Reshaping an antibody against an archaeal peptidyl-tRNA hydrolase

The starting design is an antibody Fv, a pair of heavy-chain and light-chain variable domains, modelled against peptidyl-tRNA hydrolase from Methanolobus. Every structure here is computed, and every effect on binding comes from calculation rather than experiment.

Target sequence: MKDMWEYKQVIVIPEDVEMSPGKLGVQVAHASITPILKNLNRFDEIKEWFDDGKQQKKVVLKIKNRSKLLNFRDKATDEGYICEVIRDAGRTEVEPGTITALGFFPMKSEDIDKLTKKLSLFS

Starting design: VH: QVQLVQSGPEVKKPGASVKVSCKASGYDISKYALSWVRQAPGQGLEWLGWILQWVRLTNYAQKFQGRVTMTTDTSTSTASMELRSLRSDDTAVYYCARPIAYPTVTSSSNNDEWSAPWGQGTLVTVSS VL: DIQMTQSPVSLSASVGDRVTITCRASQSIDYDLNWYQQKPGRAPKLLIYYASRLATGGPSRFSGRGSETEFSLTISSLQPEDFATYYCQQFDFLSSTFGQGTKLEIK

Numbering runs sequentially along each chain, without an antibody numbering scheme. Antibody residues are marked heavy-chain or light-chain; unmarked residues belong to the target.

Heavy-chain CDR-H1 and CDR-H2 meet the target around L40, F43 and D44, while CDR-H3 runs past R42, G80, Y81 and I82 to D111. The light-chain loops cover K38 and the helix bearing R73, D74 and T77. Light-chain E68, in the framework, forms salt bridges with R73 and R87. Each mutant is built on and compared with the template, meaning the best design so far.

Q: What does light-chain D30T/F93I do?

A: It is predicted to bind worse. In the template, light-chain D30 in CDR-L1 pairs with R73, and light-chain F93 in CDR-L3 rests against K38 and N41. The mutant has no reliable pose, so its contacts cannot explain the result. The template stays.

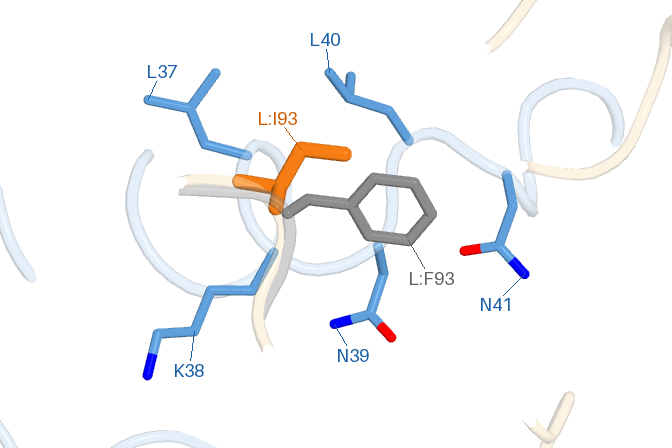
Light-chain F93I near target L37 to N41, with the old side chain gray, the new one orange and target residues blue. Only one of the repeated predictions is pictured each time, with dashes for its possible hydrogen bonds; the description keeps to bonds found in a majority of the models.

Q: How does heavy-chain A101Q/T106S fare?

A: These CDR-H3 replacements are predicted to be advantageous. Alanine hardly reaches N41, whereas the longer glutamine hydrogen-bonds to it and lies against R42. Serine turns a packing contact with D111 into a hydrogen bond. Together these may outweigh the lost bond from heavy-chain W54 to the L40 backbone. This mutant becomes the template.

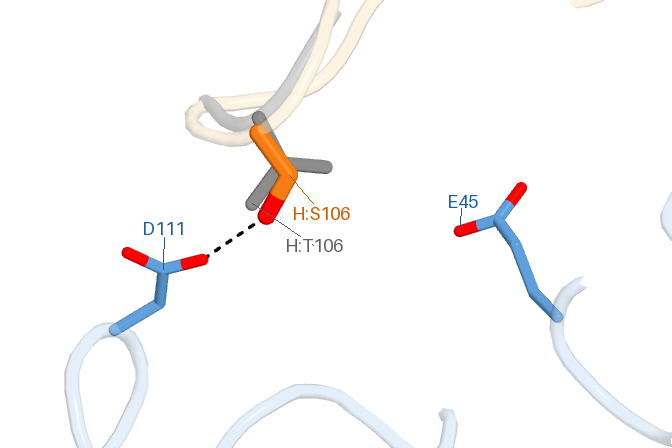
Heavy-chain T106S with target E45 and D111.

Q: What about heavy-chain W54Y/L57T in CDR-H2?

A: The mutant is predicted to bind better. Tyrosine keeps tryptophan's contact with F43 and also packs against and hydrogen-bonds to D44, so its ring and hydroxyl seem suited to this mixed patch. Heavy-chain position 57 goes from grazing L40 to having no lasting contact, and light-chain D30 gains a salt bridge with R87. Both replacements are carried forward.

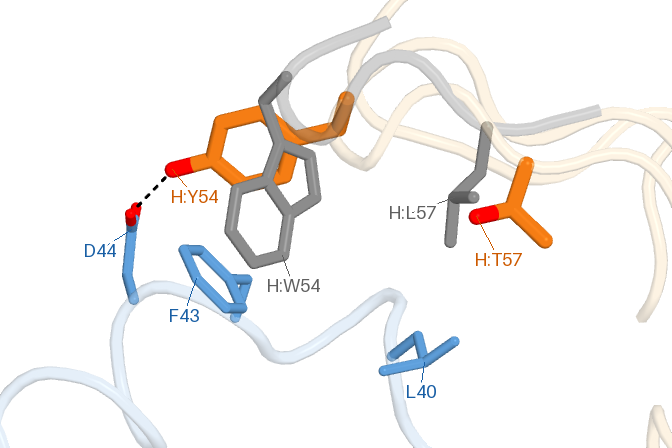
Heavy-chain W54Y/L57T with target L40, F43 and D44.

Q: What happens with heavy-chain T104K/V105L?

A: The pair is predicted to be damaging. Lysine leaves threonine's place on I82 to lie along R42 and E45 and pair with D44, while heavy-chain Y54 loses its bond to D44. Leucine still touches G80 and Y81 but lacks valine's backbone hydrogen bond to G80. The new salt bridge apparently does not make up for these losses, and the template is unchanged.

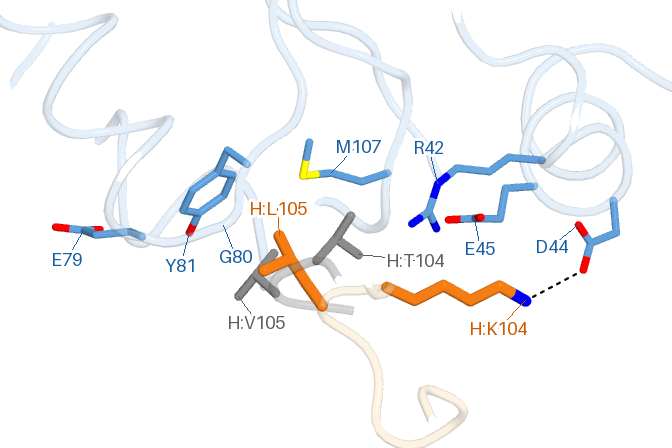
Heavy-chain T104K/V105L with target R42, D44, E45, G80 and Y81.

Q: And heavy-chain Y54K/T104E?

A: Binding is predicted to be far worse. Charged side chains replace the ring on F43 and the threonine on I82, which may suit neither hydrophobic contact. Without a dependable pose that remains a guess, and neither replacement is kept.

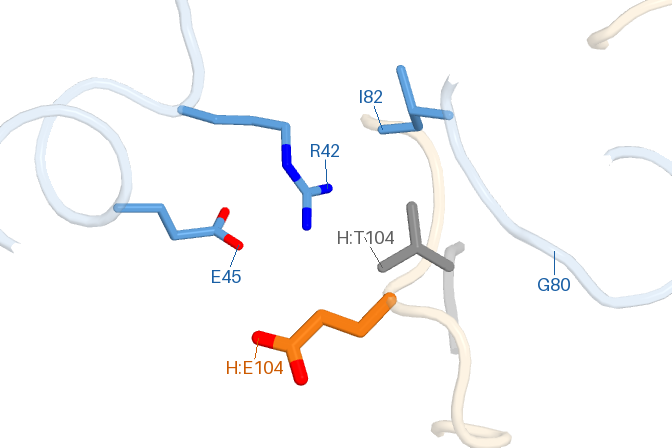
Heavy-chain T104E with target R42, E45, G80 and I82.

Q: What comes of light-chain S28T/Y31L in CDR-L1?

A: It is predicted to be tolerated, with about the same result as the template. Threonine settles against R87, which serine only brushes. Leucine keeps tyrosine's contact with R73 but gives up T77 and the hydrogen bond to D74, and light-chain D30 loses its salt bridge with R73. Gains and losses may cancel, and the template stays.

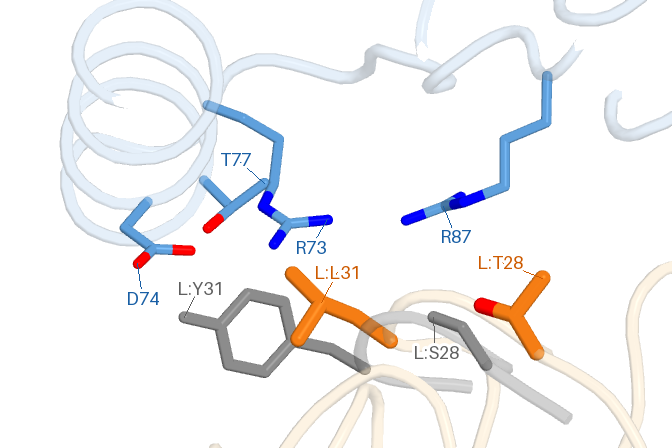
Light-chain S28T/Y31L with target R73, D74, T77 and R87.

Q: How about heavy-chain L52E/T104D?

A: This mutant is predicted to bind much worse and is set aside. The original residues touch L40 and I82, and carboxylates are costly to bury against such hydrocarbon side chains. That is a plausible cause, but no trustworthy pose supports it.

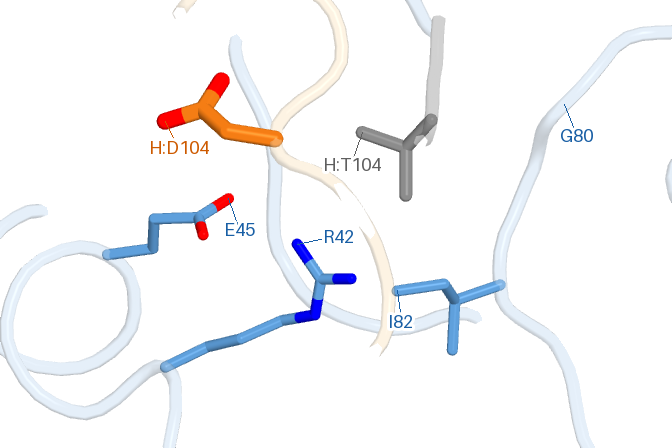
Heavy-chain T104D, laid onto the earlier design's pose, with target R42, E45, G80 and I82.

Q: What is the effect of heavy-chain Q101A/V105T?

A: It is predicted to be very harmful. The first replacement removes the glutamine that reaches N41 and R42; the second puts a hydroxyl into the valine lying on G80 and Y81. The pose is too uncertain to show which matters more. The template remains.

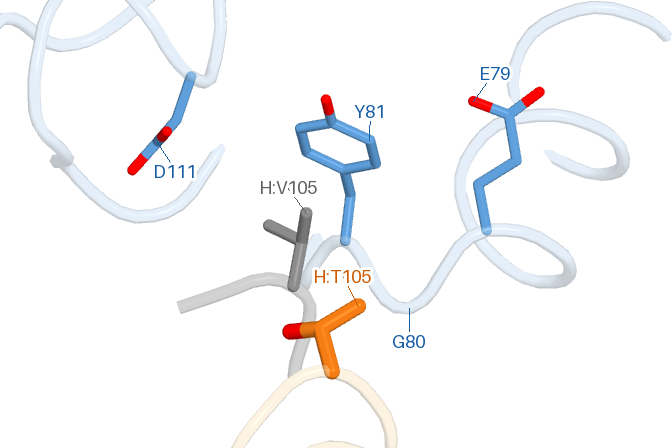
Heavy-chain V105T with target E79, G80, Y81 and D111.

Q: Where does light-chain D30Q/F93N lead?

A: Predicted binding is essentially unchanged. Aspartate pairs with R73 and R87 but sits near the like-charged E84, whereas neutral glutamine hydrogen-bonds to E84 and the V85 backbone, perhaps an even trade. Asparagine loses phenylalanine's contacts with K38 and N41. Light-chain D92 and L94 also stop packing on K38, although the former gains a backbone hydrogen bond to it. The template is retained.

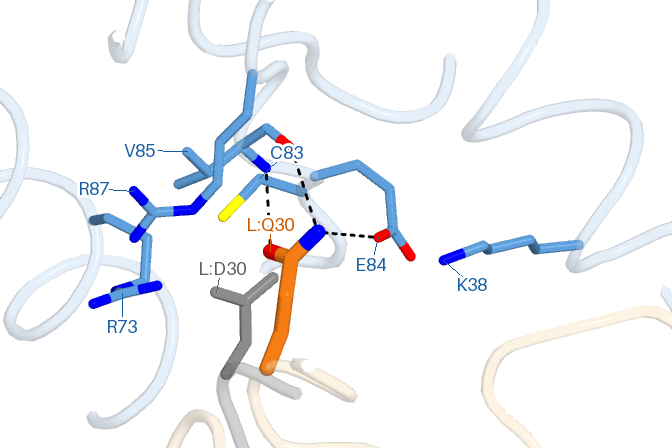
Light-chain D30Q with target R73, E84, V85 and R87.

Q: What does heavy-chain Y102N with light-chain F93Y do?

A: The combination is predicted to be severely damaging. Asparagine preserves the backbone bond to R42, adds a hydrogen bond to N39 and touches I82. The new tyrosine contacts N39 and N41 instead of K38 and N41. These contacts do not explain so large a drop, and the mutant is discarded.

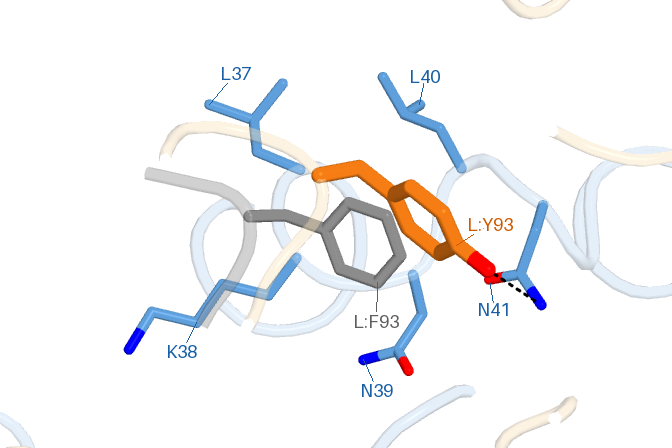
Light-chain F93Y with target L37 to N41.

Q: How does heavy-chain D28T with light-chain D92E compare?

A: It is predicted to bind worse. Heavy-chain position 28, in CDR-H1, has no persistent target contact either way. Glutamate keeps the salt bridge with K38, but both it and light-chain L94 lose their packing there, and light-chain D30 parts from R87. The longer acid may fit less snugly despite its identical charge. The template stays.

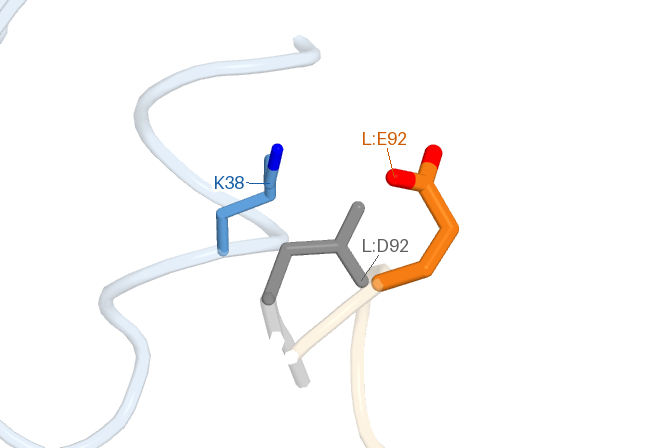
Light-chain D92E with target K38.

Q: What about light-chain S28T/F93M?

A: These replacements are predicted to be helpful. Threonine again rests on R87. Where phenylalanine touches K38 and N41, methionine lies along K38, N39, L40 and N41, and its backbone hydrogen-bonds to that of K38. A flexible side chain may follow this stretch better than a rigid ring. Although heavy-chain Q101 loses its bond to N41, this mutant becomes the template.

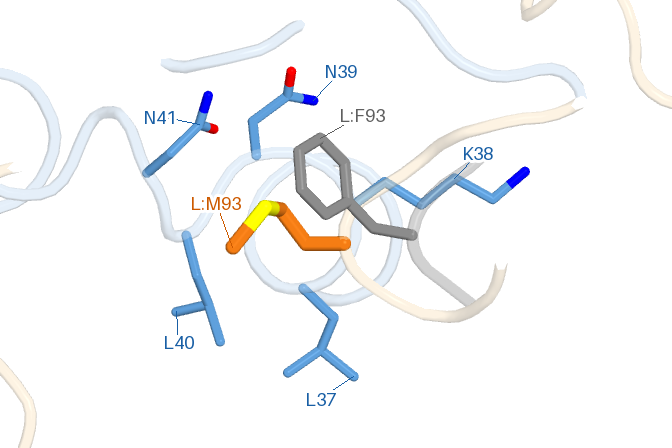
Light-chain F93M with target L37 to N41.

Q: What follows from heavy-chain S106H with light-chain D30Y?

A: The mutant is predicted to bind far worse. Histidine abandons serine's bond to D111 for one to E45, and touches I82, F105 and M107. Tyrosine exchanges the salt bridges with R73 and R87 for packing and a backbone bond at V85, while light-chain T28 leaves R87. The added bulk may displace better-suited polar contacts. Neither replacement is kept.

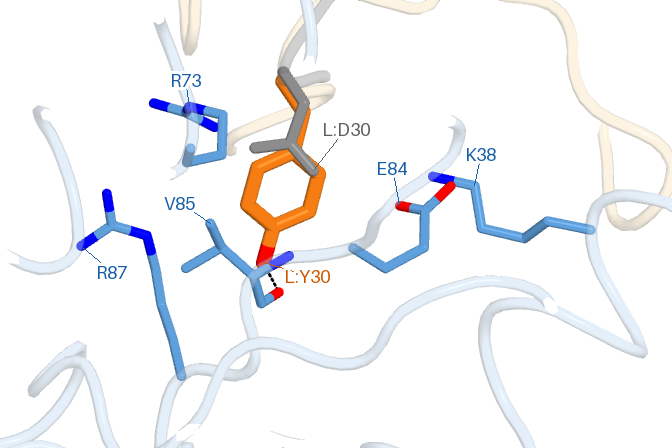
Light-chain D30Y with target R73, E84, V85 and R87.

Q: And heavy-chain S106K with light-chain T28S?

A: The pair is predicted to be harmful. Lysine might seem a natural partner for D111, yet it reaches instead to E79 and the D78 backbone, losing serine's bond. The restored light-chain serine hydrogen-bonds to R87 in place of threonine's packing. Either change could be responsible, and the template holds.

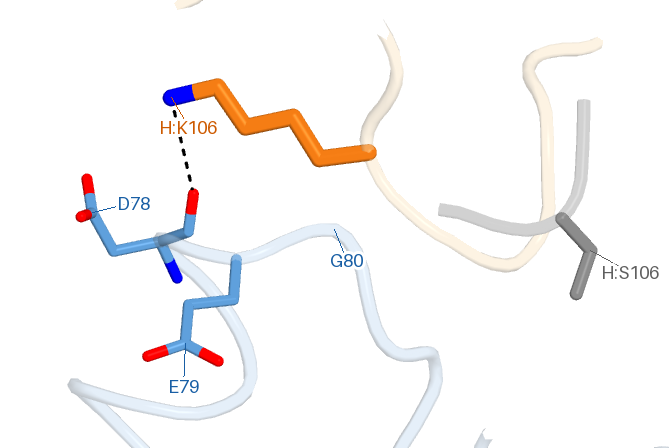
Heavy-chain S106K, with the old binder laid onto the new pose, near target D78, E79 and G80.

Q: How does light-chain T28D/D30W turn out?

A: Its predicted binding is worse. The new aspartate pairs with R87, while tryptophan replaces the old salt bridges to R73 and R87 with packing on R73, C83 and V85. A large ring may be a poor match for this charged patch, even with an acid nearby. The template is unchanged.

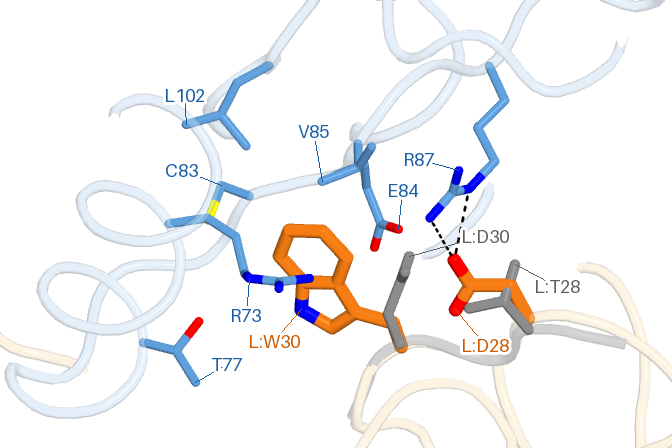
Light-chain T28D/D30W with target R73, C83, V85 and R87.

Q: What happens with heavy-chain Y54T/V105Y?

A: It is predicted to be highly damaging. Threonine still touches F43 but no longer reaches D44. The new tyrosine lies against E79 and Y81 without the backbone bond to G80, and heavy-chain Q101 comes away from R42. Loosening CDR-H2 and CDR-H3 together could account for the drop. The template stays.

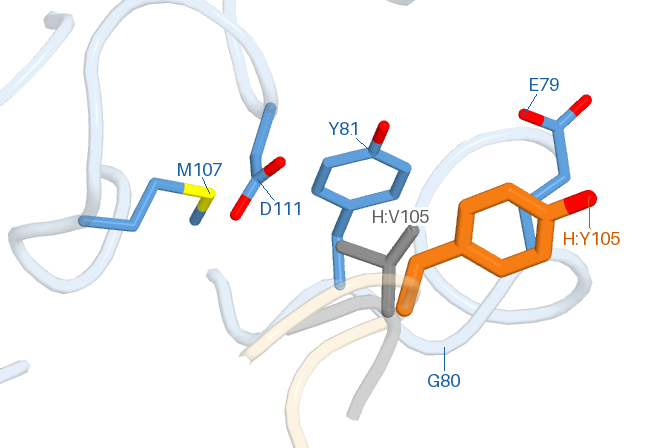
Heavy-chain V105Y with target E79, G80 and Y81.

Q: What does heavy-chain Q101V with light-chain D32Y do?

A: This mutant is predicted to bind better. Valine packs against N41 as well as glutamine's partner R42. In CDR-L1, aspartate pairs with K38 but lies close to the negative E84; tyrosine packs on both and hydrogen-bonds to N39 and E84. That fit, with less repulsion, may offset the light-chain contacts lost from T28 to R87 and the salt bridges lost from D30 to R73 and D92 to K38. Both replacements are kept.

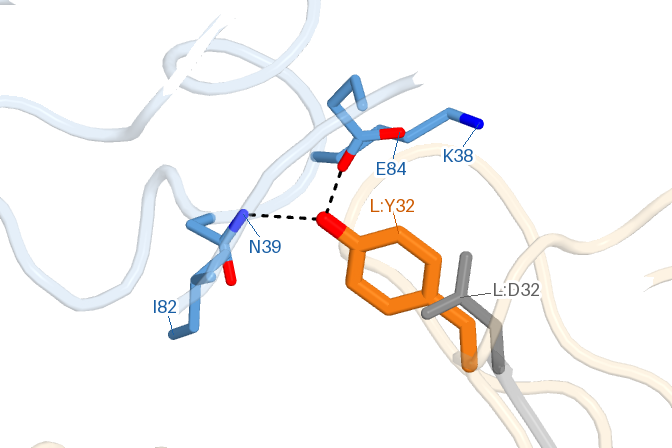
Light-chain D32Y with target K38, N39, I82 and E84.

This last template is the best design overall. It has a confidently modelled interface and is predicted to bind far better than the start. It carries heavy-chain W54Y/L57T/A101V/T106S and light-chain S28T/D32Y/F93M.

Final design: VH: QVQLVQSGPEVKKPGASVKVSCKASGYDISKYALSWVRQAPGQGLEWLGWILQYVRTTNYAQKFQGRVTMTTDTSTSTASMELRSLRSDDTAVYYCARPIVYPTVSSSSNNDEWSAPWGQGTLVTVSS VL: DIQMTQSPVSLSASVGDRVTITCRASQTIDYYLNWYQQKPGRAPKLLIYYASRLATGGPSRFSGRGSETEFSLTISSLQPEDFATYYCQQFDMLSSTFGQGTKLEIK

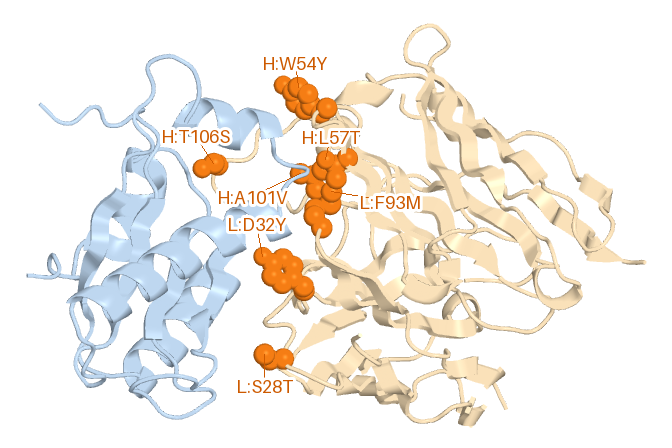
The final complex, with the target pale blue, the binder pale orange and side chains that differ from the start as orange spheres.

What does this target want? Because replacements come in pairs, individual preferences are inferences. Along K38 to R42, the predictions favor close packing and backbone hydrogen bonds: methionine at light-chain 93, valine at heavy-chain 101, tyrosine at heavy-chain 102 and leucine at heavy-chain 52. Tyrosine suits sites that offer both packing and a polar partner, namely heavy-chain 54 at F43 and D44, and light-chain 32 between K38 and E84. Heavy-chain K31 and light-chain E68 keep their salt bridges, and light-chain Y31, Y50 and R53 hold the surface around T77.

Across G80, Y81, I82 and D111, the predictions favor compact threonine, valine and serine at heavy-chain 104, 105 and 106, with the backbone bond to G80 intact. They disfavor mutants carrying charges at heavy-chain 52, 54 or 104, longer side chains at heavy-chain 105 or 106, or large rings at light-chain 30. A salt bridge alone is a poor guide here: mutants that add one can be predicted to bind worse, and the best design gives some up.